Student: The target is a lysozyme from Cyanophyceae, possibly a single domain of it, and the binder is a nanobody, numbered sequentially along its chain.

Target: MGYGHTGTVKSGMKITEAQAEQRLKRELKKFEIAVENALKTSVNDNQFSALVSFTFNLGSDNLRRSTLLQLLNNGKTQQAADEFLKWNQAGRQVLKGLTFRRQAERALFLGEDWRPFRDDNG

Starting nanobody: QVQLQESGGGLVEAGGSLRLSCLGSGLFAFLFAVGWFRQAPGKEREFVASIGRRDGSTNYADSVKGRFTISRDNAKNTVYLQMSSLKPEDTAVYYCAGLAYSLEAVWGQGTQVTVSS

Folding the sequences together gives this model.
Amino acid sequence: MGYGHTGTVKSGMKITEAQAEQRLKRELKKFEIAVENALKTSVNDNQFSALVSFTFNLGSDNLRRSTLLQLLNNGKTQQAADEFLKWNQAGRQVLKGLTFRRQAERALFLGEDWRPFRDDNG
Amino acid sequence: QVQLQESGGGLVEAGGSLRLSCLGSGLFAFLFAVGWFRQAPGKEREFVASIGRRDGSTNYADSVKGRFTISRDNAKNTVYLQMSSLKPEDTAVYYCAGLAYSLEAVWGQGTQVTVSS
């Protein structure tokens, strides 16, 4: 998603947005189902959205095997939130972008200020 | 791609009320959360309130609980912040922000709220 575009606004922009919306809707549904199947407890909207983001980025297998999910399913919500922060590597290297994403996911999960981790957007 | 536009700011006396609006365009309905943040002169931008996408769950900073109410009208692609019992310390630029699916924050331009004593 994001291949084959130049970032230039064209007369076909509305058609492209509609296609992007349909793809996003399908992808969200797929990952929502994966998260629903993994959960053994109720979660609020913020928690669910953070888990969908995590699962979209890292895959369903990683969610299912994570200490994050185990803690959450056992009611250890704060400890589960902290587990997001551990998923910040590609290969053996910590990546700044993954760290920022995990921090935003944790903040969303906790219903906290989810913005500060990407502080230079405006 | 999402664009956010705030409105409803202004000058109000202490104890008064204002309603801020955040009008969204594009993929607004797909933001994981929409919220309000504020920045007073010389201070860091701080969280005020947020509302979730699926169930409309709300969260508030302690400093505004009981005085501010966030709400959402999906038909109008608009999120509101109803501010009541305003205090001079509520004076700030108020920003609407959304958390996109990519986890990039999307920000509006901001609207000034000034509460006079």

What is the site like?

Tutor: It is mostly helical. The target offers hydrophobic side chains such as L24, L28, F56, L108 and W114, charged ones such as K25, E32 and R118, and a loop leading into D45. All the structures and binding effects here come from calculation rather than measurement.

Student: Each round starts from the incumbent, the best design so far. What happens to binding with A33Y?

Tutor: It is predicted to weaken. A33, in the binder's CDR1, rests against the target's W114, and with tyrosine no reliable pose emerges. There is probably too little room for a ring.

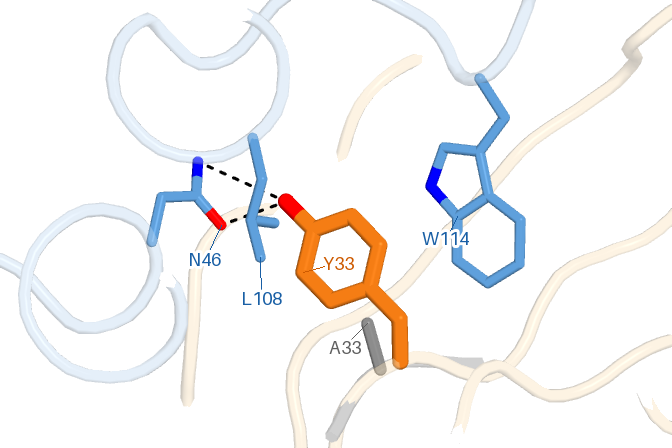
A33Y near the target's L108 and W114, with the old side chain gray, the new one orange and target residues blue. The close-ups each come from a single predicted structure, whose polar contacts are dashed; the text follows the consensus of the predictions, so the two can differ.

Student: Might the A105R variant be expected to bind more poorly?

Tutor: No; it should bind far better, and it becomes the incumbent. Alanine at this CDR3 position has no lasting contact. Arginine lies against the target's W114 and F117, hydrogen-bonds to their backbone and forms a salt bridge with D119, while its own backbone pairs with R118 and D120. Its length and charge seem to put an idle position to work.

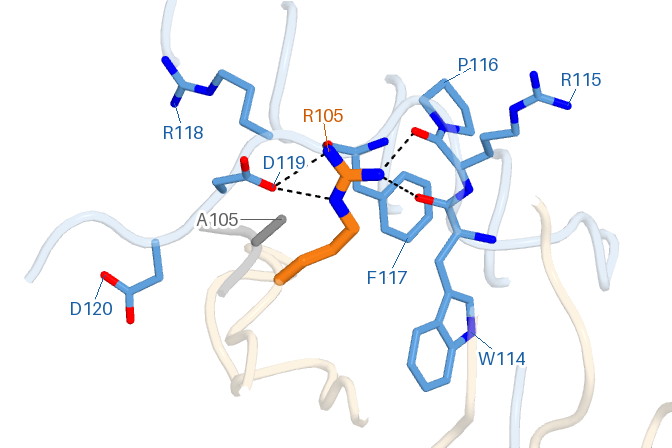
A105R beside the target's stretch from W114 to D120.

Student: Does F30E push affinity up or down?

Tutor: Sharply down, by prediction. F30 in CDR1 covers the target's K25 and L28, and the glutamate variant has no dependable pose. An acid might seem to suit a lysine, but the ring's nonpolar surface apparently matters more.

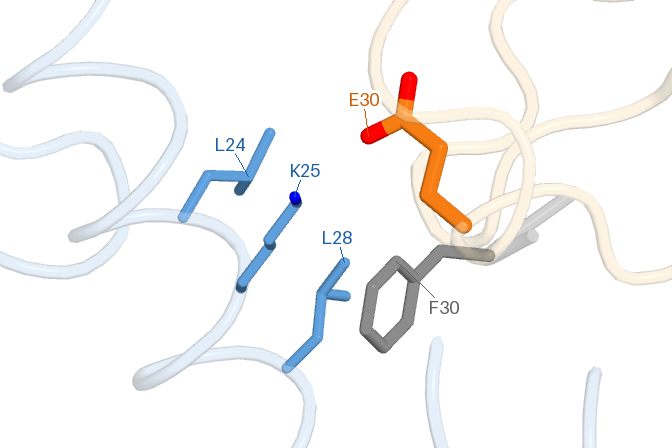
F30E, laid onto the earlier design's pose, near the target's L24, K25 and L28.

Student: What happens if we go with L27V?

Tutor: Modelled binding gets much weaker. L27 in CDR1 touches the target's L24 and K25; valine touches E21 and L24. Its shorter reach may cost it K25, though that hardly explains so large a drop.

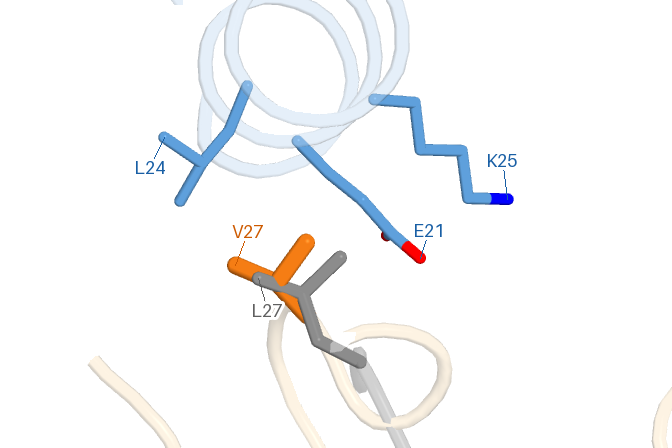
L27V with the target's E21, L24 and K25.

Student: Might L99F with L103V bind more poorly?

Tutor: Yes, far poorer binding is expected. In CDR3, L99 meets the target's L108, W114 and F117, while L103 meets S53, A104, E105 and L108. The variant finds no convincing pose. Enlarging one leucine and shortening the other may spoil the fit, but either could be responsible.

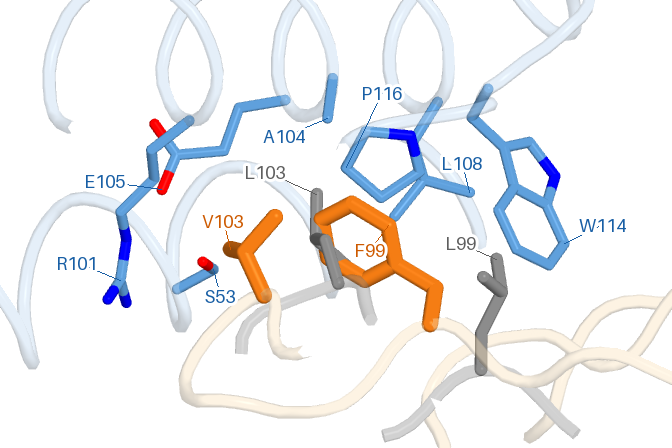
L99F and L103V near the target's S53, A104, L108 and W114.

Student: Which way does R53N move affinity?

Tutor: Far down, in the prediction. R53 in CDR2 forms a salt bridge with the target's E32 and a backbone hydrogen bond to D45. The short, neutral asparagine keeps neither, and the binder's A33, F47 and A97 lose their contacts too.

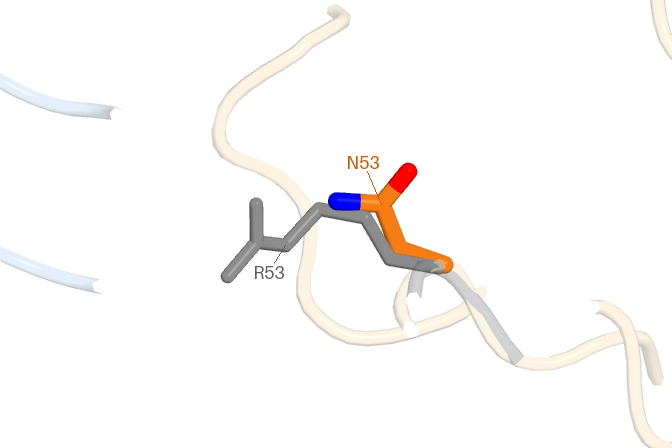
R53N, with the old binder laid onto the new pose and no target residue close enough to draw.

Student: And what does R53W do to binding?

Tutor: It is predicted to weaken greatly, with no trustworthy pose. Tryptophan is large but cannot pair with the charge on the target's E32, so bulk seems no replacement for arginine in this design.

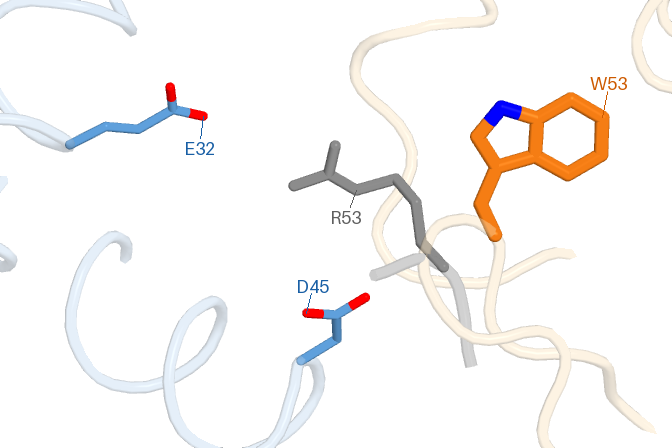
R53W near the target's E32 and D45.

Student: Should we expect poorer binding from D55L?

Tutor: No; it should bind far better, and we carry it forward. D55 in CDR2 holds a negative charge beside the target's D45. Leucine removes that repulsion, nestles against N44 and D45, and bonds to D45 through its backbone. The binder's G56 and S57 also gain hydrogen bonds to D45, although R53 loses its own. The loop can probably now settle around the acid.

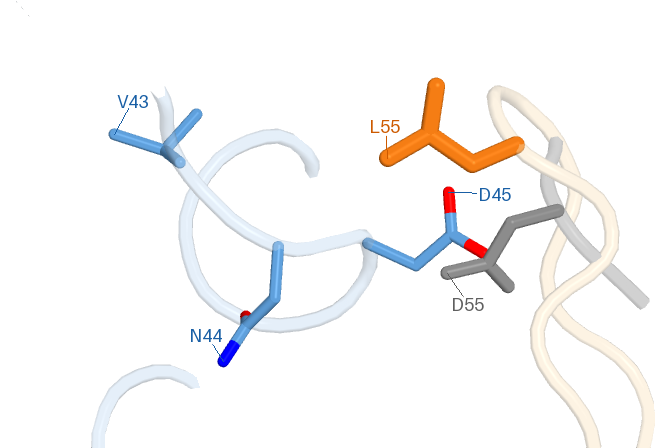
D55L against the target's V43, N44 and D45.

Student: Do R54Q and G98S together raise or lower affinity?

Tutor: They lower predicted affinity a great deal, and no pose is secure. In the incumbent, R54 of CDR2 forms a salt bridge with the target's E36, bonds to D45 through its backbone and leans on F48. G98 of CDR3 only grazes W114. Lost charge or added crowding could each contribute.

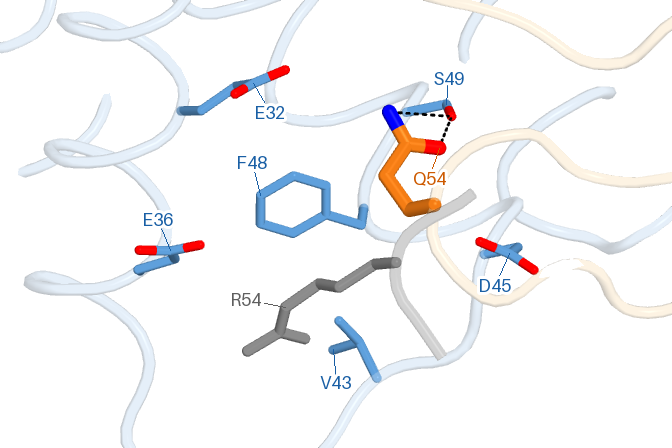
R54Q near the target's E36, D45 and F48.

Student: What happens with L103F alone?

Tutor: Computed binding gets much weaker. The ring keeps leucine's contacts with the target's S53, A104 and E105 and adds L108, but the binder's L99 loses L108. Perhaps it crowds out its neighbor; an extra contact need not mean a better fit.

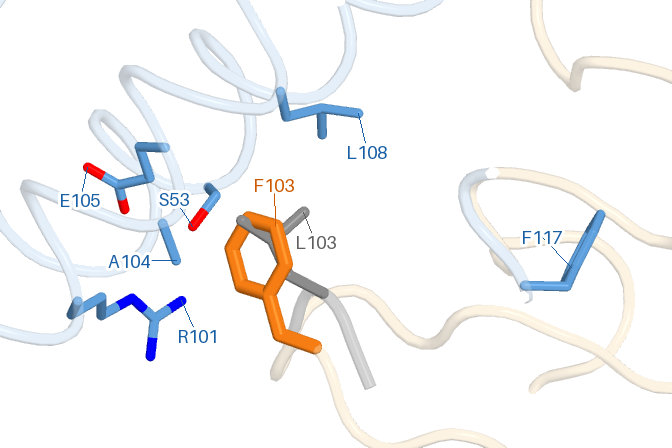
L103F among the target's S53, A104, E105 and L108.

Student: Might G35Y with R53N bind more poorly?

Tutor: No; binding should be similar, and the incumbent stays. G35 in CDR1 brushes the target's W114, while tyrosine finds no steady partner. N53 gives up the salt bridge with E32, which the binder's F30 now touches.

R53N is costly in the earlier design, so context matters. The new hold on D45 may make the bridge dispensable, or G35Y may compensate.

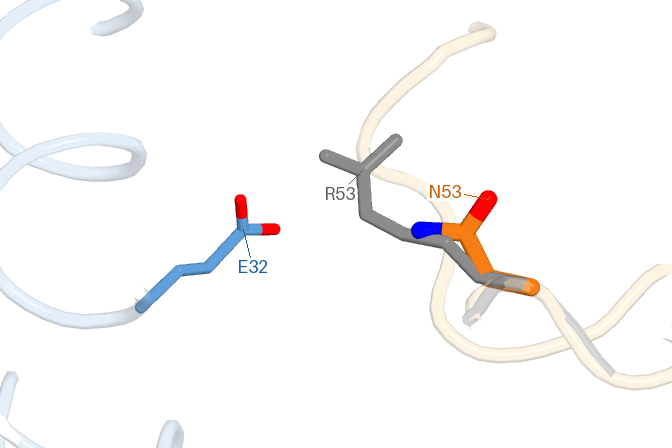
R53N beside the target's E32.

Student: Is affinity pushed up or down by G52T with L99M?

Tutor: Down, as modelled. In CDR2, threonine hydrogen-bonds to the target's D45, which glycine scarcely reaches, and methionine swaps L108 for W114. The pose shifts, taking the binder's F30 off K29 and its F32 off V52 and S53. Those losses may outweigh the gains, but neither substitution can be singled out.

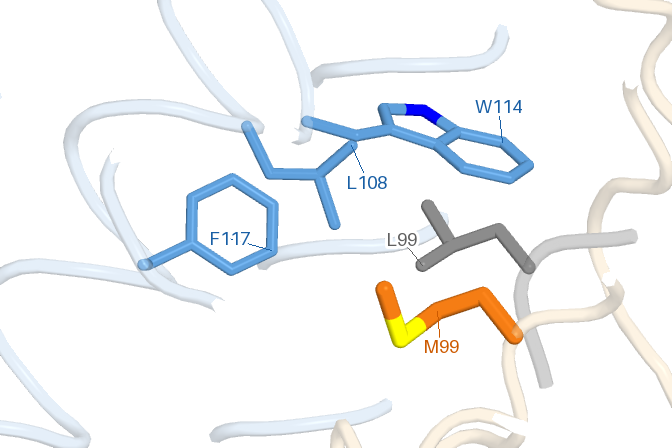
L99M near the target's L108, W114 and F117.

Student: What becomes of binding with R54A and Y101M?

Tutor: It is expected to weaken greatly. Alanine keeps the target's D45 and F48 but loses the E36 salt bridge. In CDR3, Y101 lies on L24, L28 and F56; methionine loses L24, though its backbone bonds to the target's R101. The pose shifts, and both the missing charge and the missing ring are plausible causes.

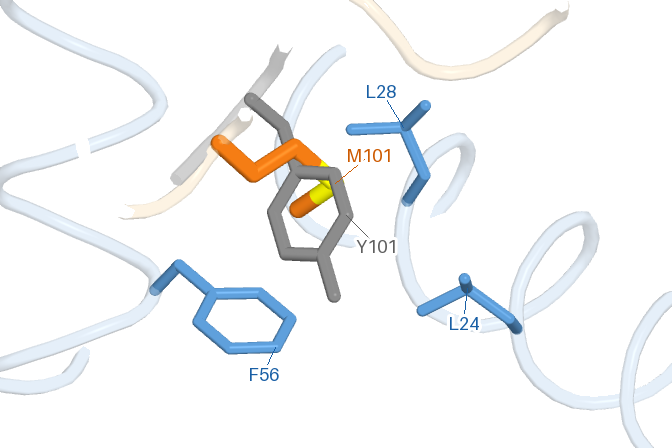
Y101M with the target's L24, L28 and F56.

Student: Would R53K with R54H be expected to bind less well?

Tutor: Yes, poorer binding is predicted. Lysine preserves the salt bridge to the target's E32, but histidine, shorter and mostly neutral, merely touches E36. That lost bridge is a likely factor, though the binder's F30 also slips off K25 and K29.

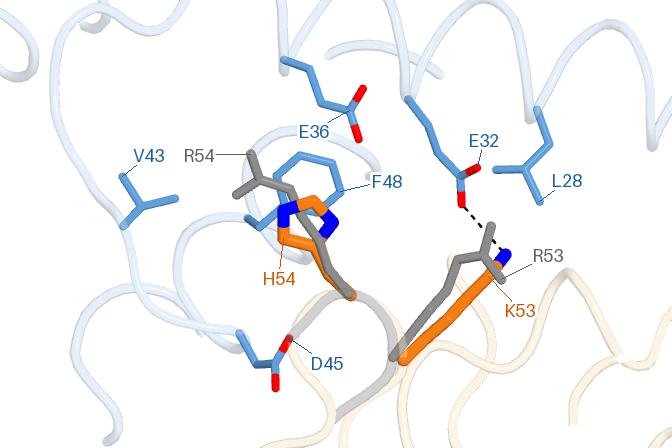
R53K and R54H near the target's E32, E36, D45 and F48.

Student: Where do L27G and R105I take affinity?

Tutor: Down, by the calculation. Glycine gives up leucine's packing on the target's E21, L24 and K25, leaving a faint touch on E21. Isoleucine rests on W114 and P116, but its side chain cannot make the hydrogen bonds arginine now forms with the backbone of W114 and R115. Either loss could matter.

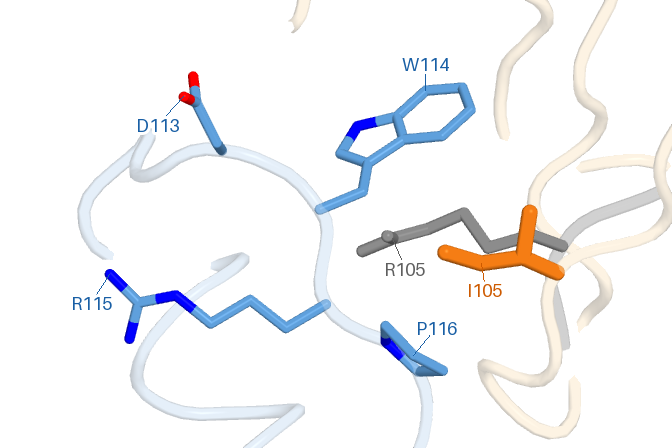
R105I by the target's W114, R115 and P116.

Student: What happens if we go with A29E and L99E?

Tutor: Predicted binding improves, giving a new incumbent. A29 in CDR1 has no stable contact, and glutamate there just skims the target's K25. E99 leaves L108 to lie on W114 and form a salt bridge with R115. The pose shifts, moving the binder's F32 from V52 and S53 to L108 and W114. The bridge is an attractive explanation, but the credit belongs to the pair.

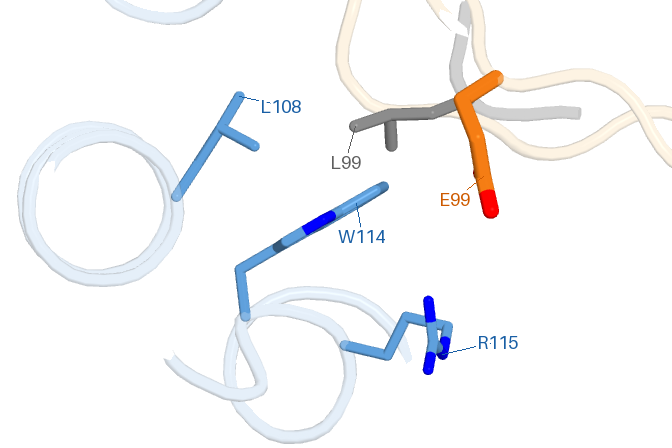
L99E near the target's L108, W114 and R115.

Student: Might Y101F with R105E bind more poorly?

Tutor: Yes, far poorer binding is expected. In the incumbent's pose, Y101 hydrogen-bonds to the target's E32 and touches S49 and V52. Phenylalanine lacks the hydroxyl and sits on L24, L28 and F56 as the pose shifts again. E105 turns a like-charge encounter with R115 into a salt bridge, yet that does not rescue the pair. The hydroxyl may help hold the pose, though it is not tested alone.

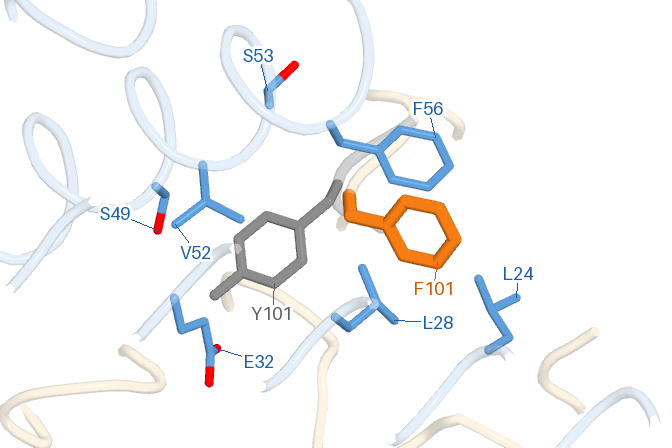
Y101F among the target's L24, L28, E32, V52 and F56.

Student: Does R54L send affinity up or down?

Tutor: Down, in the model. Leucine retains the packing on the target's F48 and the backbone bond to D45, but loses the E36 salt bridge and a hydrogen bond to V43's backbone. As a lone substitution, it suggests that arginine's charged tip is useful here.

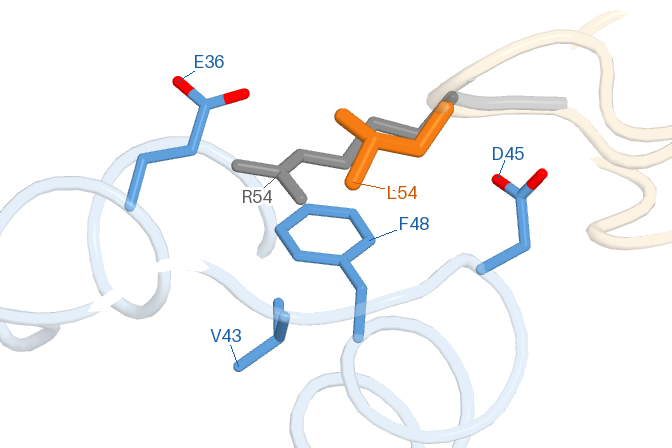
R54L with the target's E36, V43, D45 and F48.

Student: So which design is best overall?

Tutor: The one carrying A29E, D55L, L99E and A105R. It has a confidently modelled interface and is predicted to bind far better than the start.

Final nanobody: QVQLQESGGGLVEAGGSLRLSCLGSGLFEFLFAVGWFRQAPGKEREFVASIGRRLGSTNYADSVKGRFTISRDNAKNTVYLQMSSLKPEDTAVYYCAGEAYSLERVWGQGTQVTVSS

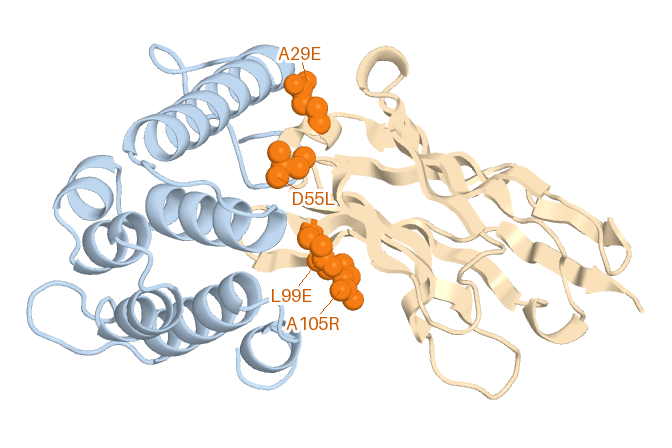
The final complex, with the target pale blue, the binder pale orange and side chains that differ from the start as orange spheres.

Student: What does this target want from a binder?

Tutor: In CDR1, the predictions favor leucine at 27 and phenylalanine at 30, covering the target's L24, K25 and L28, with F32 on L108 and W114. In CDR2, they favor arginine at 54 for E36 and leucine at 55, in a loop that hydrogen-bonds to D45. R53 pairs with E32, though its importance depends on context.

In CDR3, they favor leucine at 103 against A104 and arginine at 105 along the stretch around R115. Tyrosine at 101 and glutamate at 99, the latter together with E29, have support only from paired substitutions.

They argue against an acid at 30 or 55, a shorter side chain at 27, a ring at 33 or 103, and losing the positive charge at 54.